Interviewer: The target is an HMA2 domain-containing protein from Desulfovibrio.

Target sequence: MMLANLKFLKYVRSFTEGRVRLRHPALENPRIAGAAQRSLEGIPGIREVGINTQTGSVLLLYDPAVLDRETLADKGVLWAQWLDECLRDGTIRTPPSL

Starting minibinder sequence: SKEEKIEKLIKEVIKFIQNFLKERGIKLSESFESEIYRSITDYIYNRLKEYEDEDEDDDDGDDGMNIESLMFFVSIILRDYFREAEKASQ

Designer: Every structure here, and every verdict on whether a change strengthens, weakens or maintains binding, is computed rather than measured.

Interviewer: How does the binder fare with D57E, S69D and I77K together?

Designer: The calculation strongly disfavors this mutant and cannot place it reliably on the target. In the starting binder, loop residue D57 grazes target T55. On helix 3, S69 hydrogen-bonds to the backbone of target F15, and I77 rests against target L6 and L9. Putting charges at those helix sites is a plausible cause, but no change is tested alone.

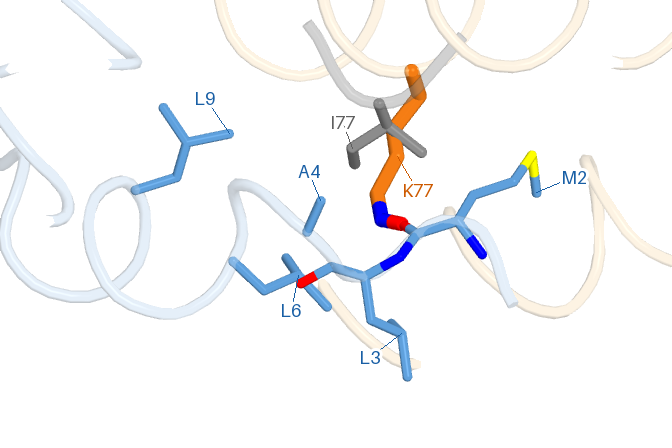
I77K near target L3, L6 and L9, with the old side chain gray, the new one orange and target residues blue. These views use one predicted model apiece and draw its polar contacts as dashes; some don't hold up in repeat predictions, and the text doesn't count them.

Interviewer: What about R47A, on helix 2?

Designer: It is disfavored. Binder R47 lies against target K10 and hydrogen-bonds to the backbone of target L9 and V12. The mutant has no dependable bound model, but alanine presumably suffers because its side chain has neither the reach nor the hydrogen-bond donors.

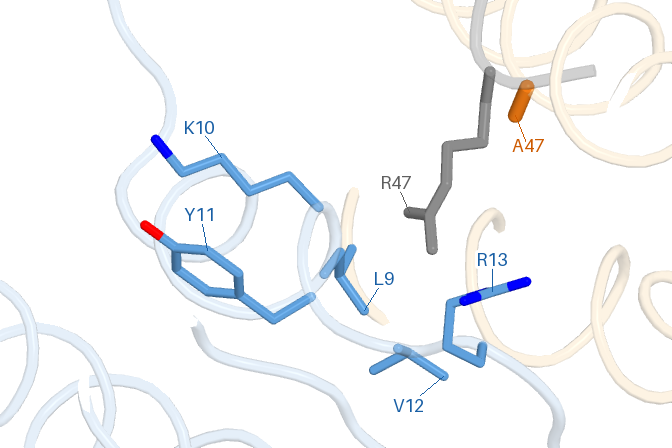
R47A beside target L9, K10 and V12.

Interviewer: And I77F?

Designer: The calculation disfavors that too, so the starting design remains the current lead. Phenylalanine is hydrophobic, but its rigid ring may fit against target L6 and L9 less well than isoleucine does. Its own contacts are uncertain.

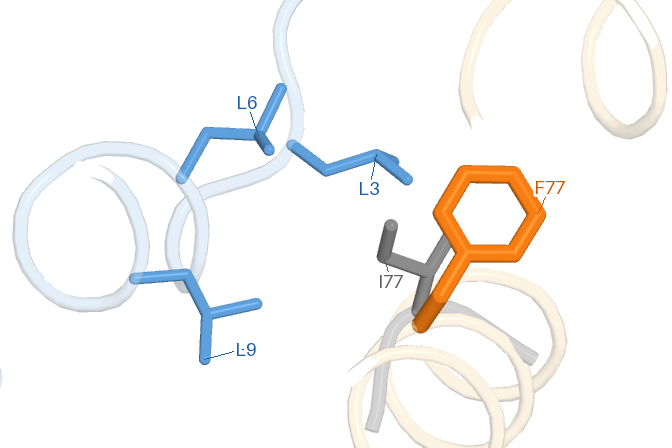
I77F with target L3, L6 and L9.

Interviewer: What comes of D63N, G64I and F73M?

Designer: This mutant is favored and becomes the current lead, with all three changes carried forward. Loop positions 63 and 64 previously have no lasting contact. Now N63 brushes target R13 and S14, and the backbone of I64 hydrogen-bonds to that of target R13. On helix 3, M73 keeps phenylalanine's contact with target L9 but not V12.

Elsewhere in the binder loop, D55 gains a salt bridge to target R23 and D62 a hydrogen bond to target S14, while E54 loses its bridge to target R13. A better-seated loop could explain the gain, though the credit cannot be divided.

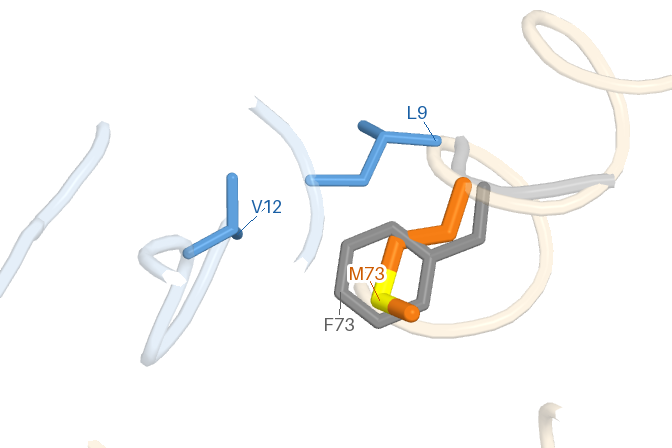
F73M next to target L9 and V12.

Interviewer: How does E68Q do on that lead?

Designer: It is heavily disfavored. Binder E68, on helix 3, sits against target T16, and the mutant has no trustworthy placement. Glutamine removes the charge at nearly the same size, and that contact does not explain such a loss.

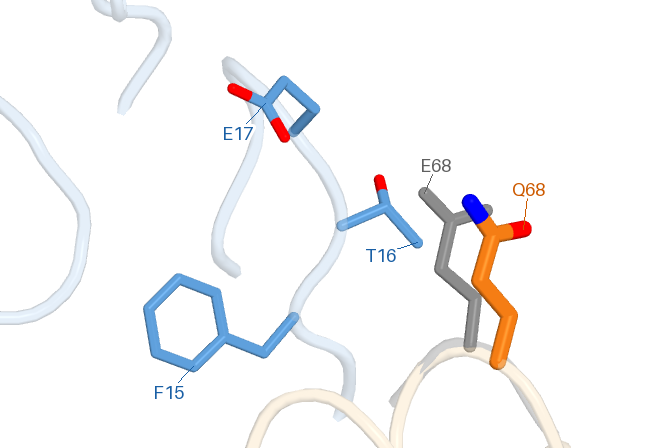
E68Q alongside target F15, T16 and E17.

Interviewer: And S69W, next door?

Designer: Also strongly disfavored. The binder's serine nestles against target S14 while bonding to the backbone of target F15. Neither tryptophan nor the earlier aspartate-containing mutant gives a reliable complex, which suggests that this spot suits a small, neutral, polar residue.

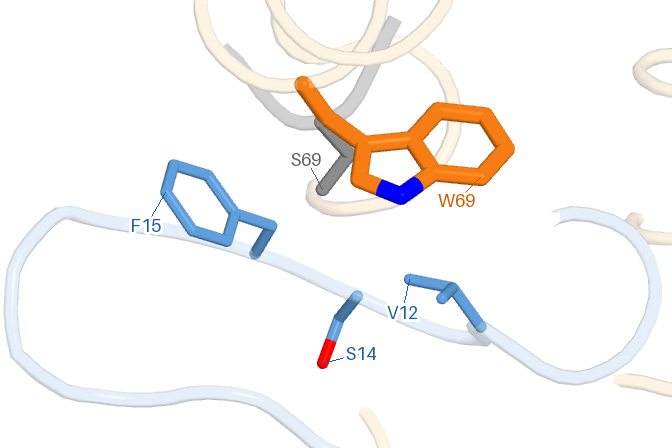
S69W with target V12, S14 and F15.

Interviewer: What happens with Y51K, D62E and R83I?

Designer: The calculation disfavors the combination. In the binder loop, K51 brings a positive charge against target R13, which tyrosine only skims. Binder E62 retains the salt bridge to target R19 but drops the one to R21, and I83 on helix 3 gives up the bridge to target D74. Poorer charge matching is a likely reason.

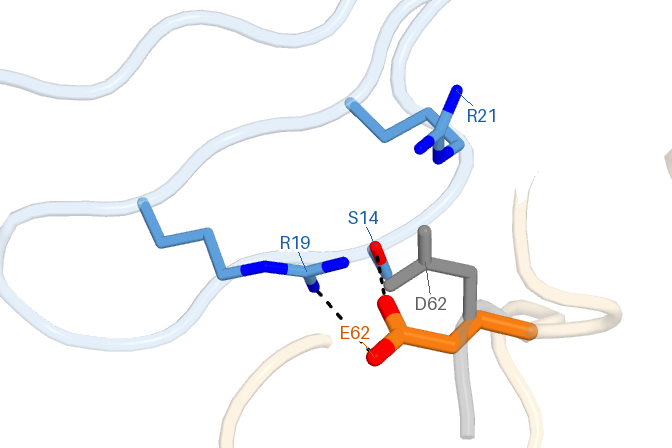
D62E among target S14, R19 and R21.

Interviewer: What does F72L do?

Designer: It is disfavored by a wide margin. Binder F72 reaches from helix 3 to target F8, F15 and R69. Leucine probably fills that space less completely than the broad ring, although its position cannot be predicted with confidence.

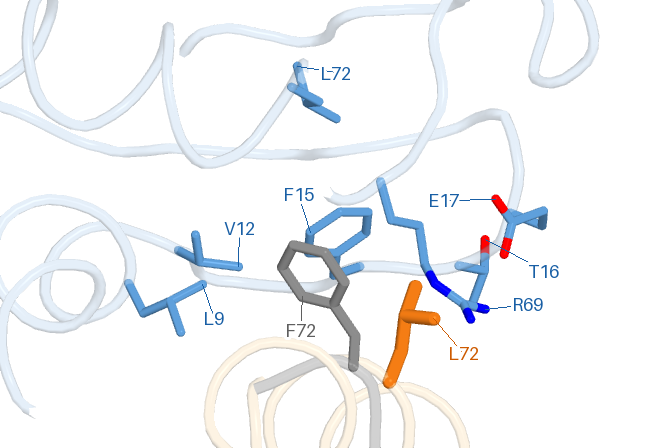
F72L near target L9, F15, R69 and L72.

Interviewer: How about R47Y, I64V and R83N?

Designer: That mutant is disfavored. Binder Y47 still bonds to the backbone of target V12, but no longer to L9. Binder V64 touches target R13 without the backbone hydrogen bond, and N83 loses the salt bridge to target D74. Any of these lost polar links could contribute.

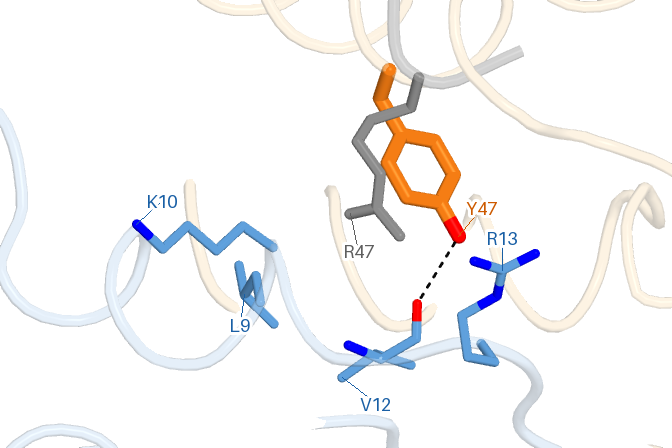
R47Y beside target L9, K10, V12 and R13.

Interviewer: And Y43E, D58S and R79H?

Designer: The calculation strongly disfavors them, leaving the bound arrangement unclear. In the current lead, Y43 on helix 2 touches target L6 and bonds to the backbone of target K10. Loop residue D58 pairs with target R23, and R79 on helix 3 with target E70 and D74. The changes put a charge beside a leucine and remove complementary charges elsewhere, so several causes are possible.

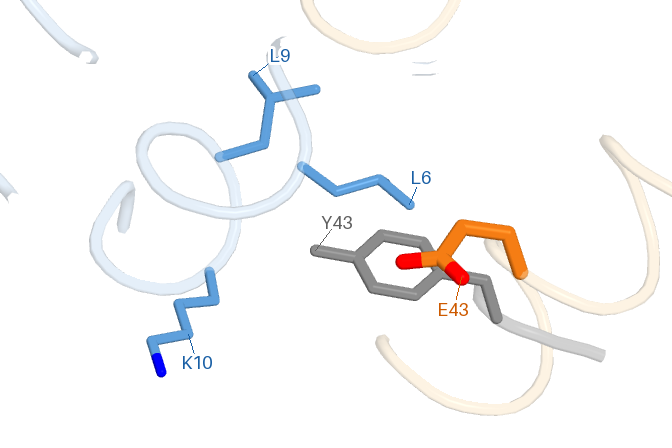
Y43E with target L6, L9 and K10.

Interviewer: What is the verdict on F72Y, S75N and Y81I, all on helix 3?

Designer: Strongly disfavored, with no credible complex to inspect. Tyrosine adds a hydroxyl where binder F72 meets target F8 and F15, asparagine enlarges a residue that just reaches target R69, and isoleucine replaces the ring lying on target M1 and L3. Disturbed packing seems likely, but cannot be pinned on one change.

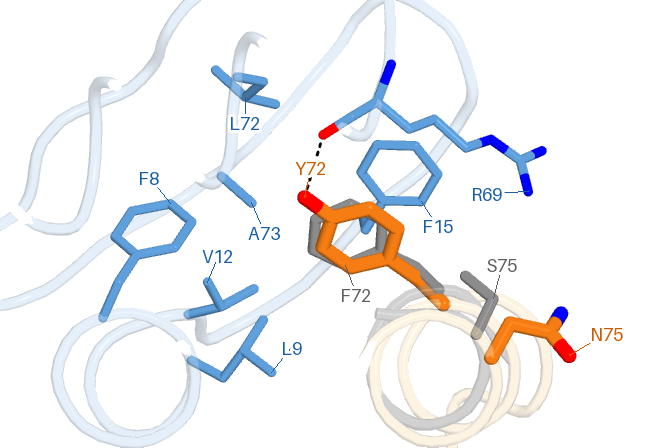
F72Y and S75N near target F8, F15, R69 and A73.

Interviewer: What about D58G, D59M and S75V?

Designer: They are disfavored. Binder G58 loses the salt bridge to target R23, M59 makes no persistent contact, like the aspartate it replaces, and V75 grazes target E70 instead of R69. The bridges from binder D55 to target R23 and binder R79 to target E70 also go. These losses may outweigh a new contact between binder F72 and target L9.

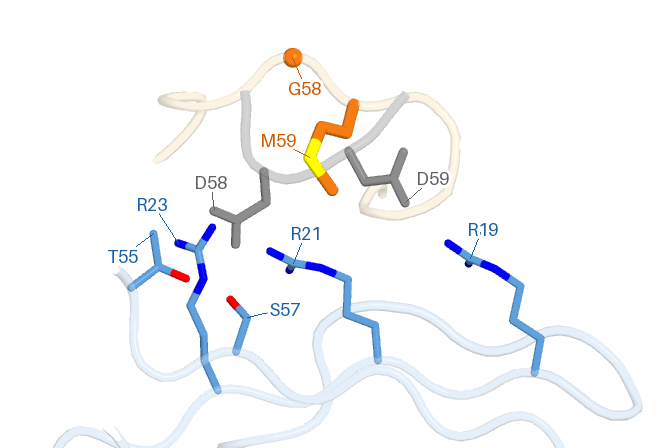
D58G and D59M with target R19, R21 and R23.

Interviewer: How does I76A fare?

Designer: The calculation strongly favors it, and it joins the current lead. Isoleucine at this helix 3 position touches target N5, L9 and A73. Alanine keeps N5 and L9, and its backbone gains a hydrogen bond to N5, so the smaller residue may let the helix settle more closely.

Farther away, binder D57 gains a hydrogen bond to target T55 and binder D58 a salt bridge to target R21. Binder D62 stops packing against target S14, and binder R79 loses its bridge to target E70.

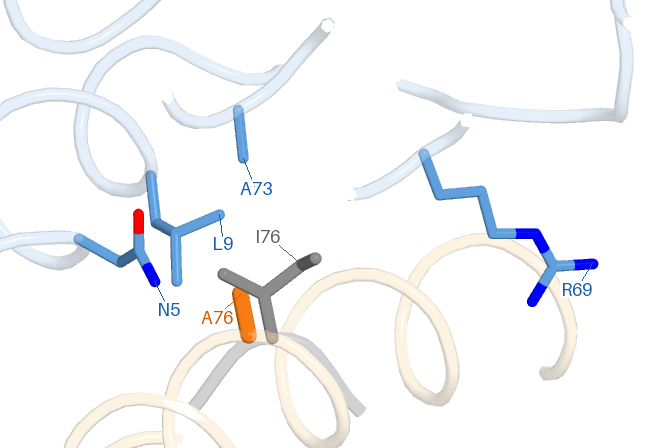
I76A among target N5, L9, R69 and A73.

Interviewer: What follows from K5E, Y43F and M71E?

Designer: This mutant is disfavored. Binder F43 touches target L9 as well as L6, while positions 5 on helix 1 and 71 on helix 3 have no steady target contact before or after. The binder loop gains salt bridges through E54 and D60 but loses links from D55 to target R23 and D57 to target T55. Binder R47 also loses its bond to the backbone of target L9. The cost may be indirect, and the contacts single out no cause.

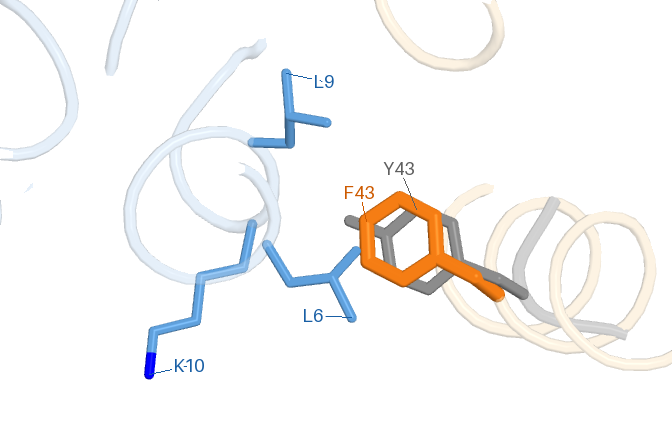
Y43F next to target L6, L9 and K10.

Interviewer: What does E68Q do now that A76 is present?

Designer: It comes out about even, and the current lead keeps E68. Glutamine still touches target T16, though glutamate's hydrogen bond to the backbone of target E17 disappears, as does the bridge from binder D58 to target R21. The same change is heavily disfavored before I76A, so its effect appears to depend on the surrounding interface.

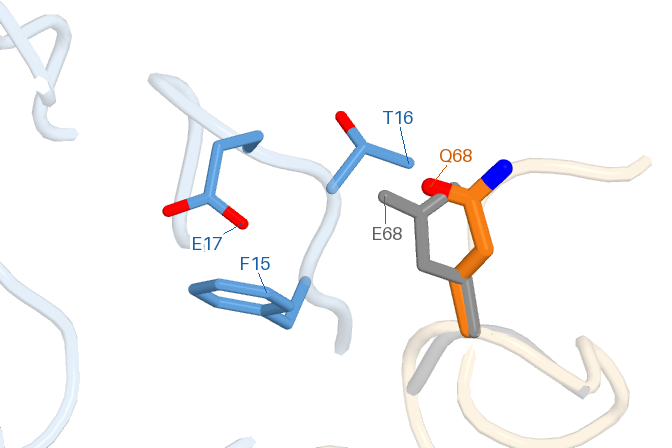
E68Q with target F15, T16 and E17.

Interviewer: And D80E, on helix 3?

Designer: It is strongly disfavored. Both acids contact target L3, A4 and N5, hydrogen-bonding to the backbone of A4 and N5 and to the N5 side chain. Binder D62 even regains packing against target S14, so the contacts do not explain the result. Perhaps the longer glutamate makes the same bonds only with strain.

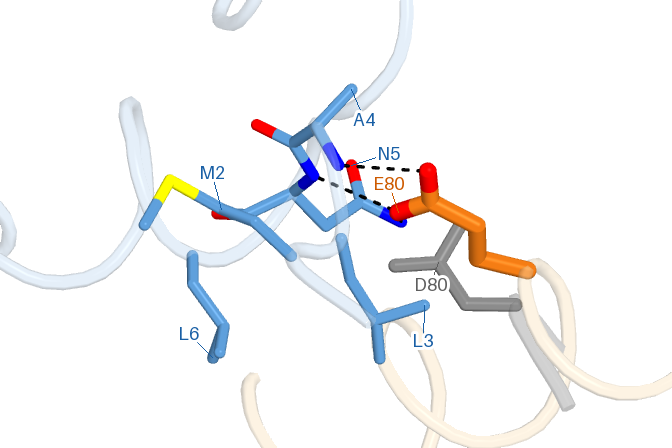
D80E beside target L3, A4 and N5.

Interviewer: Which design is best overall?

Designer: The one carrying D63N, G64I, F73M and I76A. It is strongly favored over the start, and its interface is predicted with confidence.

Final sequence: SKEEKIEKLIKEVIKFIQNFLKERGIKLSESFESEIYRSITDYIYNRLKEYEDEDEDDDDGDNIMNIESLMFMVSAILRDYFREAEKASQ

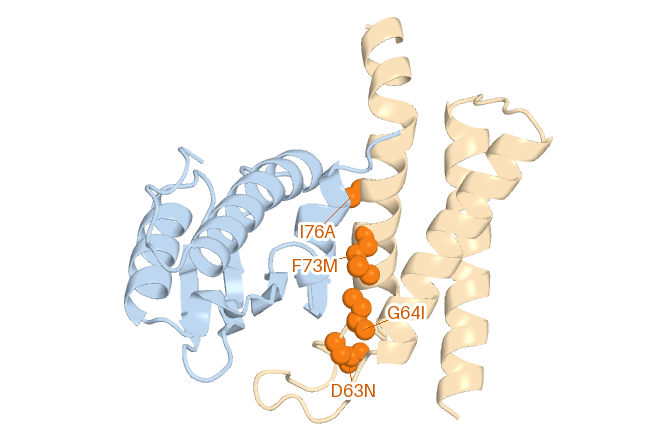
The whole final complex, with the target pale blue, the binder pale orange and side chains that differ from the start as orange spheres.

Interviewer: What does this target want from a binder?

Designer: The predictions favor a closely fitted hydrophobic face on binder helix 3: phenylalanine at 72 against target F8, L9 and F15, M73 and I77 against target L9, and Y81 over target M1 and L3. Small alanine is preferred to isoleucine at 76, and Y43 on helix 2 covers target L6.

Around that face, they favor hydrogen bonds to the target's backbone from a long arginine at 47, a small serine at 69, a short aspartate at 80 and the main chain at 64. Binder aspartates 55, 57, 58, 59 and 62 complement target R19, R21 and R23, while binder R83 pairs with target D74.

Single changes argue against bulky rings at binder positions 69 and 77, leucine at 72, alanine at 47 and glutamate at 80. With less certainty, the combined changes argue against putting charge on the hydrophobic face or removing the charge pairs around it.